Mutating a minibinder against an actinomycete ATPase

The site on this actinomycete ATPase poses a mixed chemical problem: aromatic and aliphatic side chains lie among glutamates and stretches of loop backbone, so a binder meets greasy, charged and hydrogen-bonding surfaces side by side.

The target sequence, possibly a single domain of the protein: MTFTSDDDLDALDRIERSIDVDASPDRVWALVSVPGWWITEGDLVPNEVVDEGDGVHRVTHPTYGSFRIARVEARPPSYVAFRWLGGGAGETEEGPDTLVELFVDERPGGVTLRVVESGFTRGDGDRRRWLGHREENVTGWREVLDAARRRLASA

The starting minibinder, 67 residues long: GLGFPQKIRAILNRISAAKTIEEKFRIHEEFFSHVREKGNLTEEERRELEEAYEEERRRLEEERARQ

Computed backbone of the complex, before any changes:
């Protein structure tokens, strides 16, 4: 593997995934506007969320511990952005801070929910250092978006 | 969602942060058992989980022996 061009690394800087959800925009928004709602395994669980000030929330999973999530921007009910700080609890080294963007687009009969996570190659040092974290998060977004669809459609 | 490597790193950090060796052993057994039973793991991930479990067990036994 010889990804040495900045264009190649720019393409690997982000993850994008969409699902269609048979739910109202307001129901989807109620889920995706919660800081760190995606920090789960399998089905969605209610994490403890503590506001630490300055837009930063500590999100605690009962098994895996705490993660710090900053709300960057919100345009209810259609867009919210978070910064996922430092690779989260459980890291002995900092991962890259990434930007998590959630788009709630109304369509006939429901919503298209799209996630974009970016920033995997924009930290200091070797731009390839954290591509393993990107691959982990590709799998994680697929799983949690499937869980979100199941949760939201069952209402 | 959390990927398998993130889960392992998180468990090891929680063990490291615990205040007593007794709590470290409790967290070690409880949280690795959680992942084993709830993690929906591939065969490779199951193998990696058990390797991480045994390595951390050995480290904790060495830590206890030094006390």
């Amino acid at each position: 593997m010889t990804f040495t061009s900045d264009d190649d690394l720019d393409a690997l800087d982000r993850i994008e995934r969409s699902i269609d959800v048979d739910a109202s925009p307001d129901r989807v928004w109620a889920l995706v506007s919660v800081p760190g709602w995606w920090i789960t395994e399998g089905d969605l669980v209610p994490n403890e969320v503590v506001d630490e000030g300055d837009g930063v929330h500590r999100v605690t999973h009962p098994t895996y511990g705490s993660f710090r999530i900053a709300r960057v921007e919100a345009r209810p009910p259609s867009y919210v952005a978070f910064r996922w700080l430092g690779g989260g609890a459980g890291e002995t080294e900092e991962g890259p801070d990434t930007l998590v963007e959630l788009f709630v687009d109304e369509r006939p009969g429901g919503v298209t929910l799209r996630v974009v996570e970016s920033g995997f190659t924009r930290g200091d040092g070797d731009r390839r250092r954290w591509l393993g974290h990107r691959e982990e998060n590709v799998t994680g977004w697929r799983e949690v978006l499937d869980a979100a669809r199941r949760r939201l459609a069952s209402a | 969602g959390l990927g398998f490597p993130q889960k392992i790193r998180a468990i090891l950090n929680r063990i490291s942060a615990a205040k007593t060796i007794e709590e470290k052993f409790r967290i070690h057994e409880e949280f690795f058992s959680h992942v084993r039973e709830k993690g929906n793991l591939t065969e490779e991930e199951r193998r990696e989980l058990e390797e991480a479990y045994e390595e951390e067990r050995r480290r904790l036994e060495e830590e206890r022996a030094r006390q």

All structures and binding outcomes here come from computation, and none has been measured.

1. A10L makes the modelled interaction stronger than in the starting design. Binder Ala10, in the first helix, rests against target Tyr64; leucine keeps that contact and also reaches target Phe67. Fuller coverage of this aromatic patch probably outweighs the packing that binder Arg14 loses with target Thr63 and Tyr64. This mutant becomes the current lead.

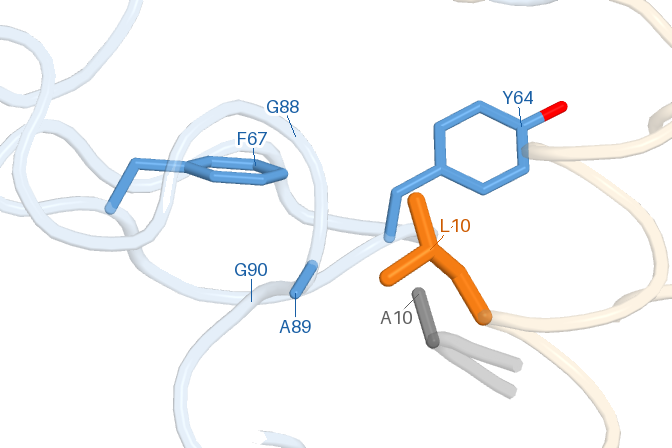
A10L with the old side chain in gray, the new one in orange, and target Tyr64, Phe67 and Ala89 in blue. The close-ups each come from a single predicted structure, whose polar contacts are dashed; the description keeps to bonds found in a majority of the models.

2. G1M gives a better predicted binder and is carried forward. The binder's first residue, in its terminal loop, makes backbone hydrogen bonds to the backbone of target Trp38 and Gly140. Methionine preserves these and lays its side chain against target Thr40, Gly42, Gly140, Glu143 and Val144, while binder Arg14 regains target Tyr64. The extra buried surface is the likely benefit.

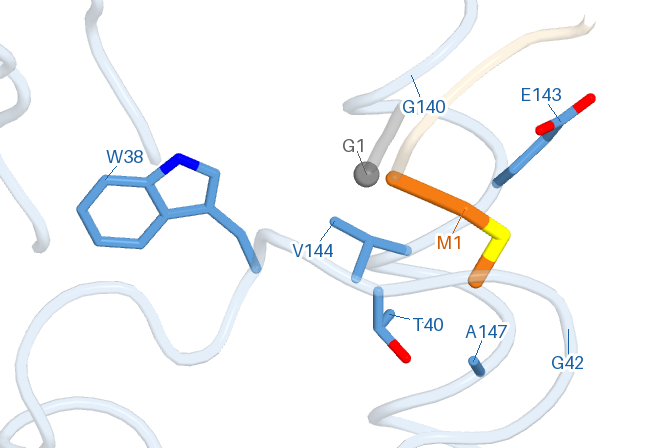
G1M among target Trp38, Thr40, Gly140, Glu143 and Val144.

3. With K38R, predicted affinity is far lower than for the current lead. Binder Lys38, in the second helix, leans on target Glu41, and arginine adds a salt bridge and a hydrogen bond to that residue's backbone. Locally this looks favorable, so it does not explain the drop. Binder Met1 does lose its backbone bond to target Gly140, which may contribute. Lysine stays.

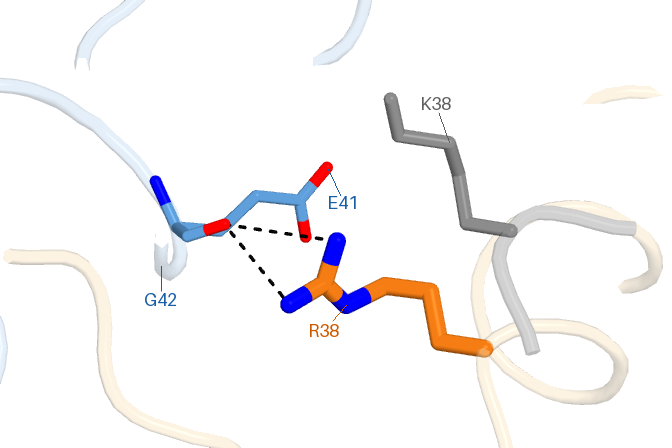
K38R beside target Glu41 and Gly42.

4. Q6G+K7V is far inferior by the score and is dropped. In the current lead's first helix, Gln6 only grazes the target, whereas Lys7 lies against target Tyr64 and Glu41 and forms a salt bridge with the latter. The mutant cannot be placed reliably on the target. Glycine could loosen the helix and valine cannot pair with an acid, but this mutant does not separate the two effects.

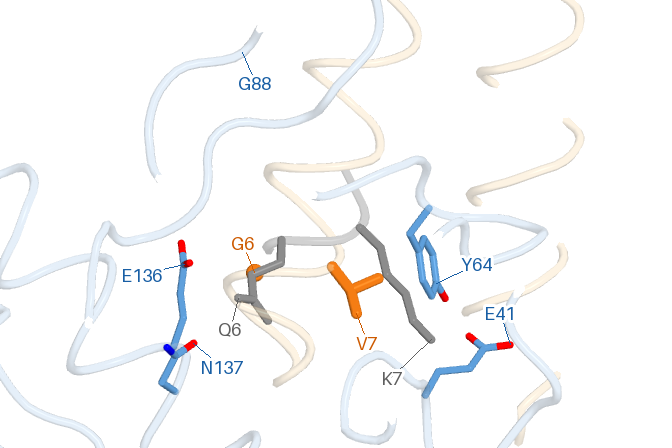
Q6G+K7V with target Glu41, Tyr64, Glu136 and Asn137.

5. G3T brings stronger predicted binding and joins the current lead. Gly3, in the binder's terminal loop, has no persistent partner, while threonine settles against Thr139 on a target helix. That contact plausibly accounts for the gain, and replacing glycine may also make the loop less floppy.

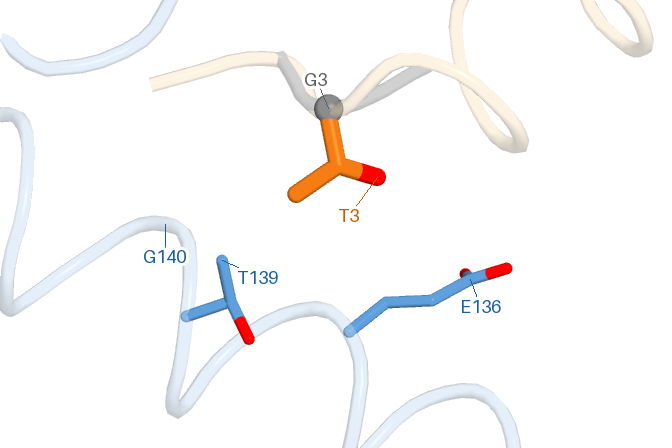
G3T near target Glu136, Thr139 and Gly140.

6. L2I yields a much poorer predicted binder. Binder Leu2 nestles against target Ile39 and Tyr64 and bonds backbone to backbone with target Thr40. Isoleucine retains all this and adds packing with target Thr40 and His61, but binder Met1 shifts toward target Trp84, Asn137 and Trp141 and loses its bond to Gly140. Branching close to the backbone may distort the loop, and leucine is kept.

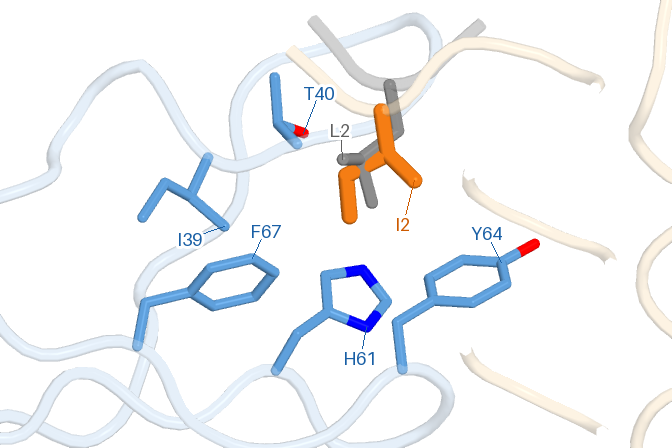
L2I among target Ile39, Thr40, His61 and Tyr64.

7. Q6T+R9L leaves the modelled interaction much weaker. In the current lead, Gln6 hydrogen-bonds to target Asn137, and Arg9 forms salt bridges with target Glu93 and Glu136. Threonine bonds to target Glu136 instead, leucine finds no lasting contact, and binder Met1 again loses its bond to target Gly140. Either mutation could be responsible, and neither is retained.

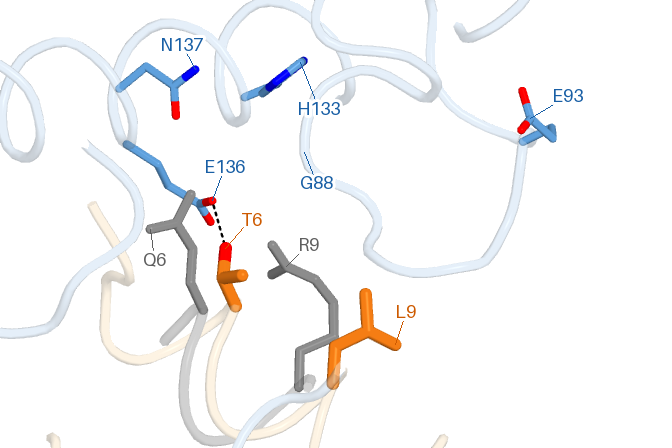
Q6T+R9L with target Glu93, Glu136 and Asn137.

8. K7V alone makes predicted binding far weaker, and again the binder has no dependable placement. Valine lacks both the charge that pairs binder Lys7 with target Glu41 and the long stem that can lie along target Tyr64. This mutation may therefore have been enough to sink Q6G+K7V. The current lead stands.

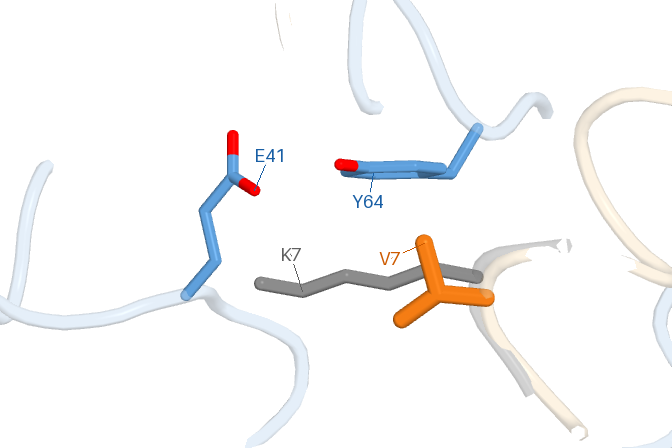
K7V laid onto the earlier design's pose, beside target Glu41 and Tyr64.

9. For N13D, predicted affinity is much lower. Binder Asn13, in the first helix, hydrogen-bonds to target Thr92. Aspartate keeps that bond but puts a negative charge close to target Glu93, so repulsion is a reasonable explanation, although binder Met1 also loses its bond to target Gly140. The neutral amide stays.

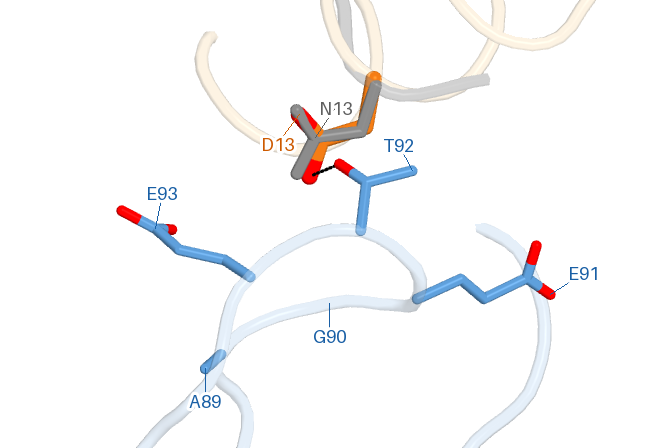
N13D alongside target Glu91, Thr92 and Glu93.

10. I11K is markedly inferior by the score and is set aside. Binder Ile11, in the first helix, sits against target Thr63 and Tyr64, whereas lysine holds on to neither. Binder Arg14 and Phe31 also lose touch with target Thr63. A flexible, charged side chain seems a poor substitute for compact hydrophobic packing here.

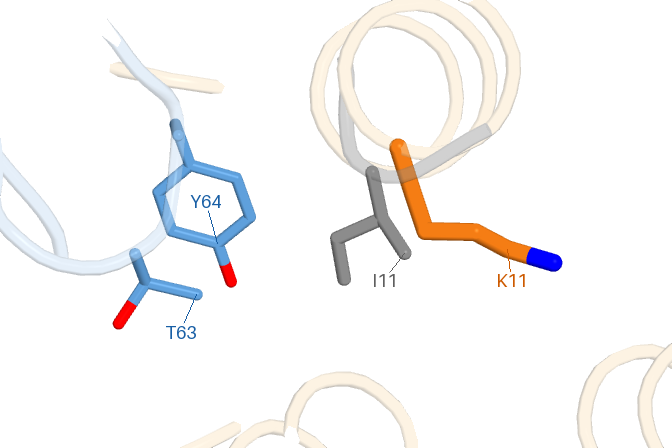
I11K next to target Thr63 and Tyr64.

11. M1G+F31A produces a better predicted binder, which becomes the current lead. The restored binder Gly1 gives up methionine's packing but keeps the backbone bonds to target Trp38 and Gly140. In the binder's second helix, Phe31 presses on target Thr63, which alanine only brushes. Binder Asn13 gains a hydrogen bond to the backbone of target Ala89, and binder Arg14 trades target Tyr64 for Glu91. Since methionine helped earlier, removing the ring may be what lets the binder settle more favorably, but F31A is not tested alone.

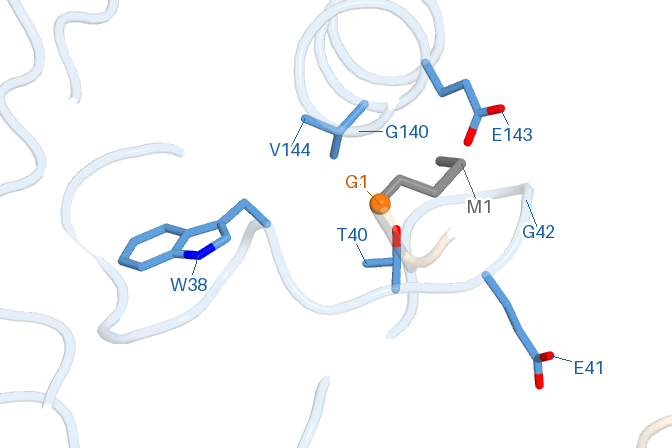
M1G among target Trp38, Thr40, Gly140, Glu143 and Val144.

12. With R14H, the modelled interaction gets weaker. Binder Arg14, in the first helix, hydrogen-bonds to the backbone of target Thr63 and contacts target Gly65 and Glu91. Histidine keeps all of these and adds target Tyr64, so the contacts alone do not explain the loss. Arginine, which is retained, may benefit from its positive charge near an acidic loop.

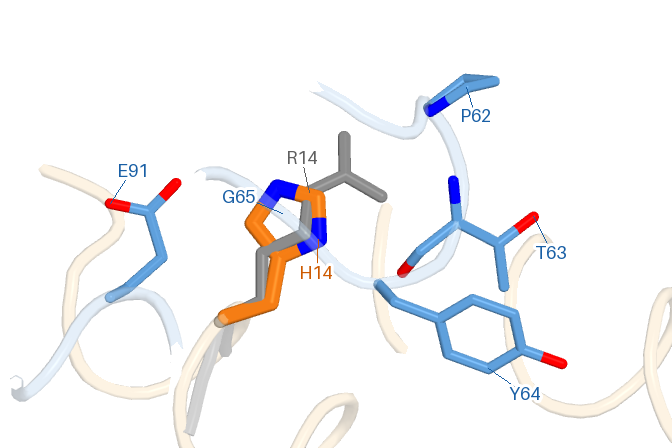
R14H with target Thr63, Tyr64, Gly65 and Glu91.

13. K7I sends predicted affinity far lower. Isoleucine still touches target Tyr64, but the packing and salt bridge with target Glu41 are gone, and binder Asn13 moves from target Thr92 to Glu93. Together with K7V, this suggests that a branched hydrophobic residue cannot replace lysine's reach and charge. The current lead keeps Lys7.

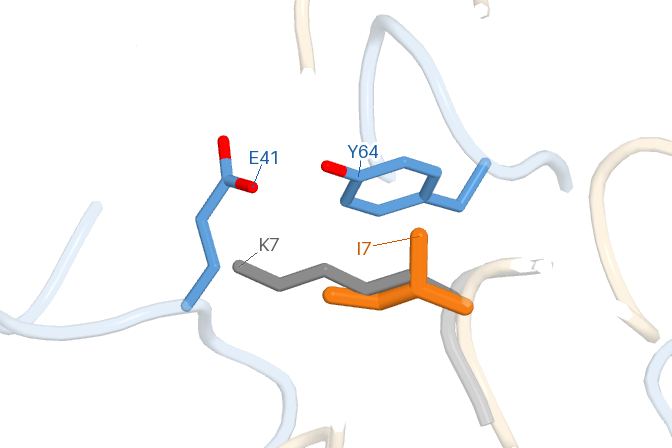
K7I beside target Glu41 and Tyr64.

14. P5N leaves predicted binding essentially unchanged. Early in the binder's first helix, proline and asparagine alike only skim target Glu136, so there is apparently little at stake. The mutation is not adopted.

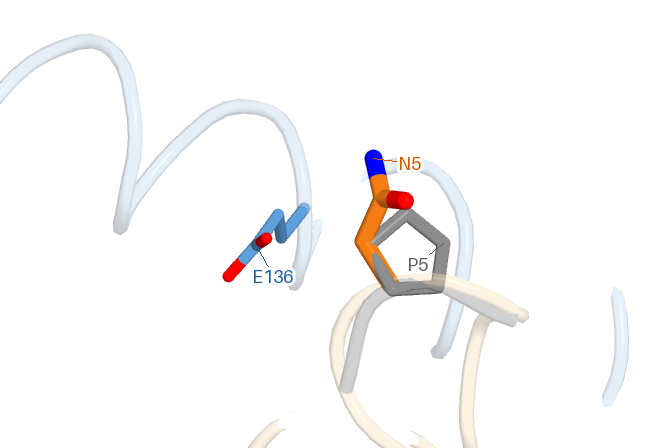
P5N near target Glu136.

15. R14Q makes a far poorer predicted binder and is discarded. Glutamine preserves the hydrogen bond to the backbone of target Thr63, but lies against target Tyr64 instead of Gly65 and Glu91. Both replacements for binder Arg14 give up its full positive charge; glutamine also loses those contacts, which may be why it costs more than histidine.

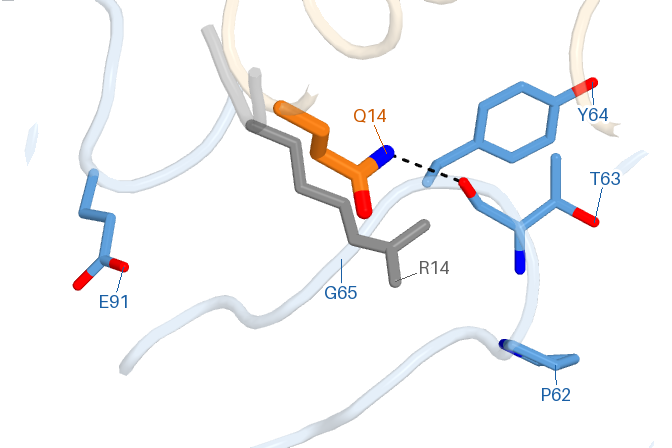
R14Q with target Thr63, Tyr64, Gly65 and Glu91.

16. R9S is about level with the current lead by the score and is not taken up. Serine loses binder Arg9's salt bridge to target Glu136, but binder Thr3 gains a hydrogen bond to that glutamate and binder Pro5 closes against it, perhaps compensating. The salt bridge looks dispensable here, so its loss alone may not explain Q6T+R9L.

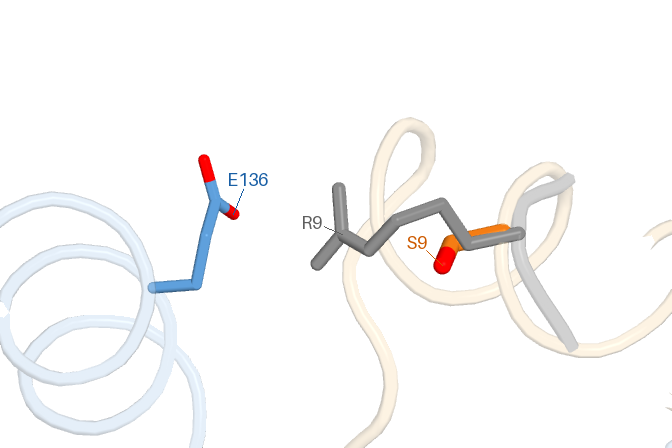
R9S near target Glu136.

The best design overall is the mutant from step 11, which carries G3T+A10L+F31A relative to the start. Its predicted binding is far stronger than the starting design's, and its interface is modelled with confidence.

Its sequence: GLTFPQKIRLILNRISAAKTIEEKFRIHEEAFSHVREKGNLTEEERRELEEAYEEERRRLEEERARQ

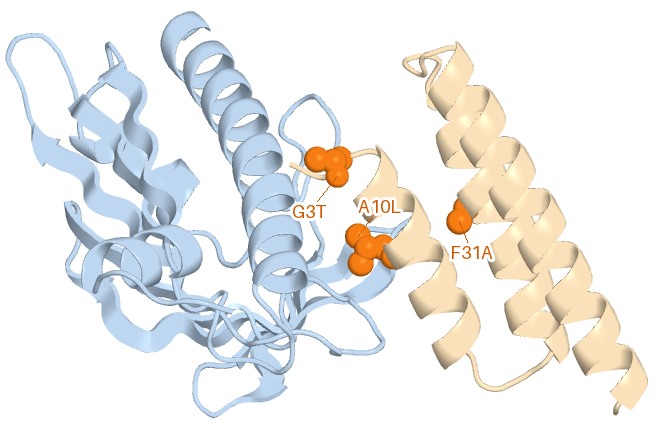
The whole final complex, with the target in pale blue, the binder in pale orange and the side chains that differ from the start as orange spheres.

The predictions favor a binder that surrounds target Tyr64 with aliphatic side chains, here Leu2, Leu10, Ile11 and Val35, with Leu10 long enough to reach target Phe67. They also favor a terminal loop that pairs its backbone with target Trp38, Thr40 and Gly140 and offers threonine at position 3 to target Thr139. Large side chains are not required at binder positions 1 and 31, at least when both are trimmed together.

Around that core, the preferred binder residues are lysine at 7 for target Glu41, arginine at 14 for the target's Thr63 backbone and Glu91, and neutral asparagine at 13 for target Ala89 and Thr92. Binder positions 5 and 9 each tolerate the small polar replacement tried. The predictions argue against a branched hydrophobic residue at 7, lysine at 11, an acid at 13 and shorter side chains at 14. Even conservative mutations such as L2I and K38R deserve caution, since both add local contacts yet lose a terminal backbone bond and have much lower predicted affinity.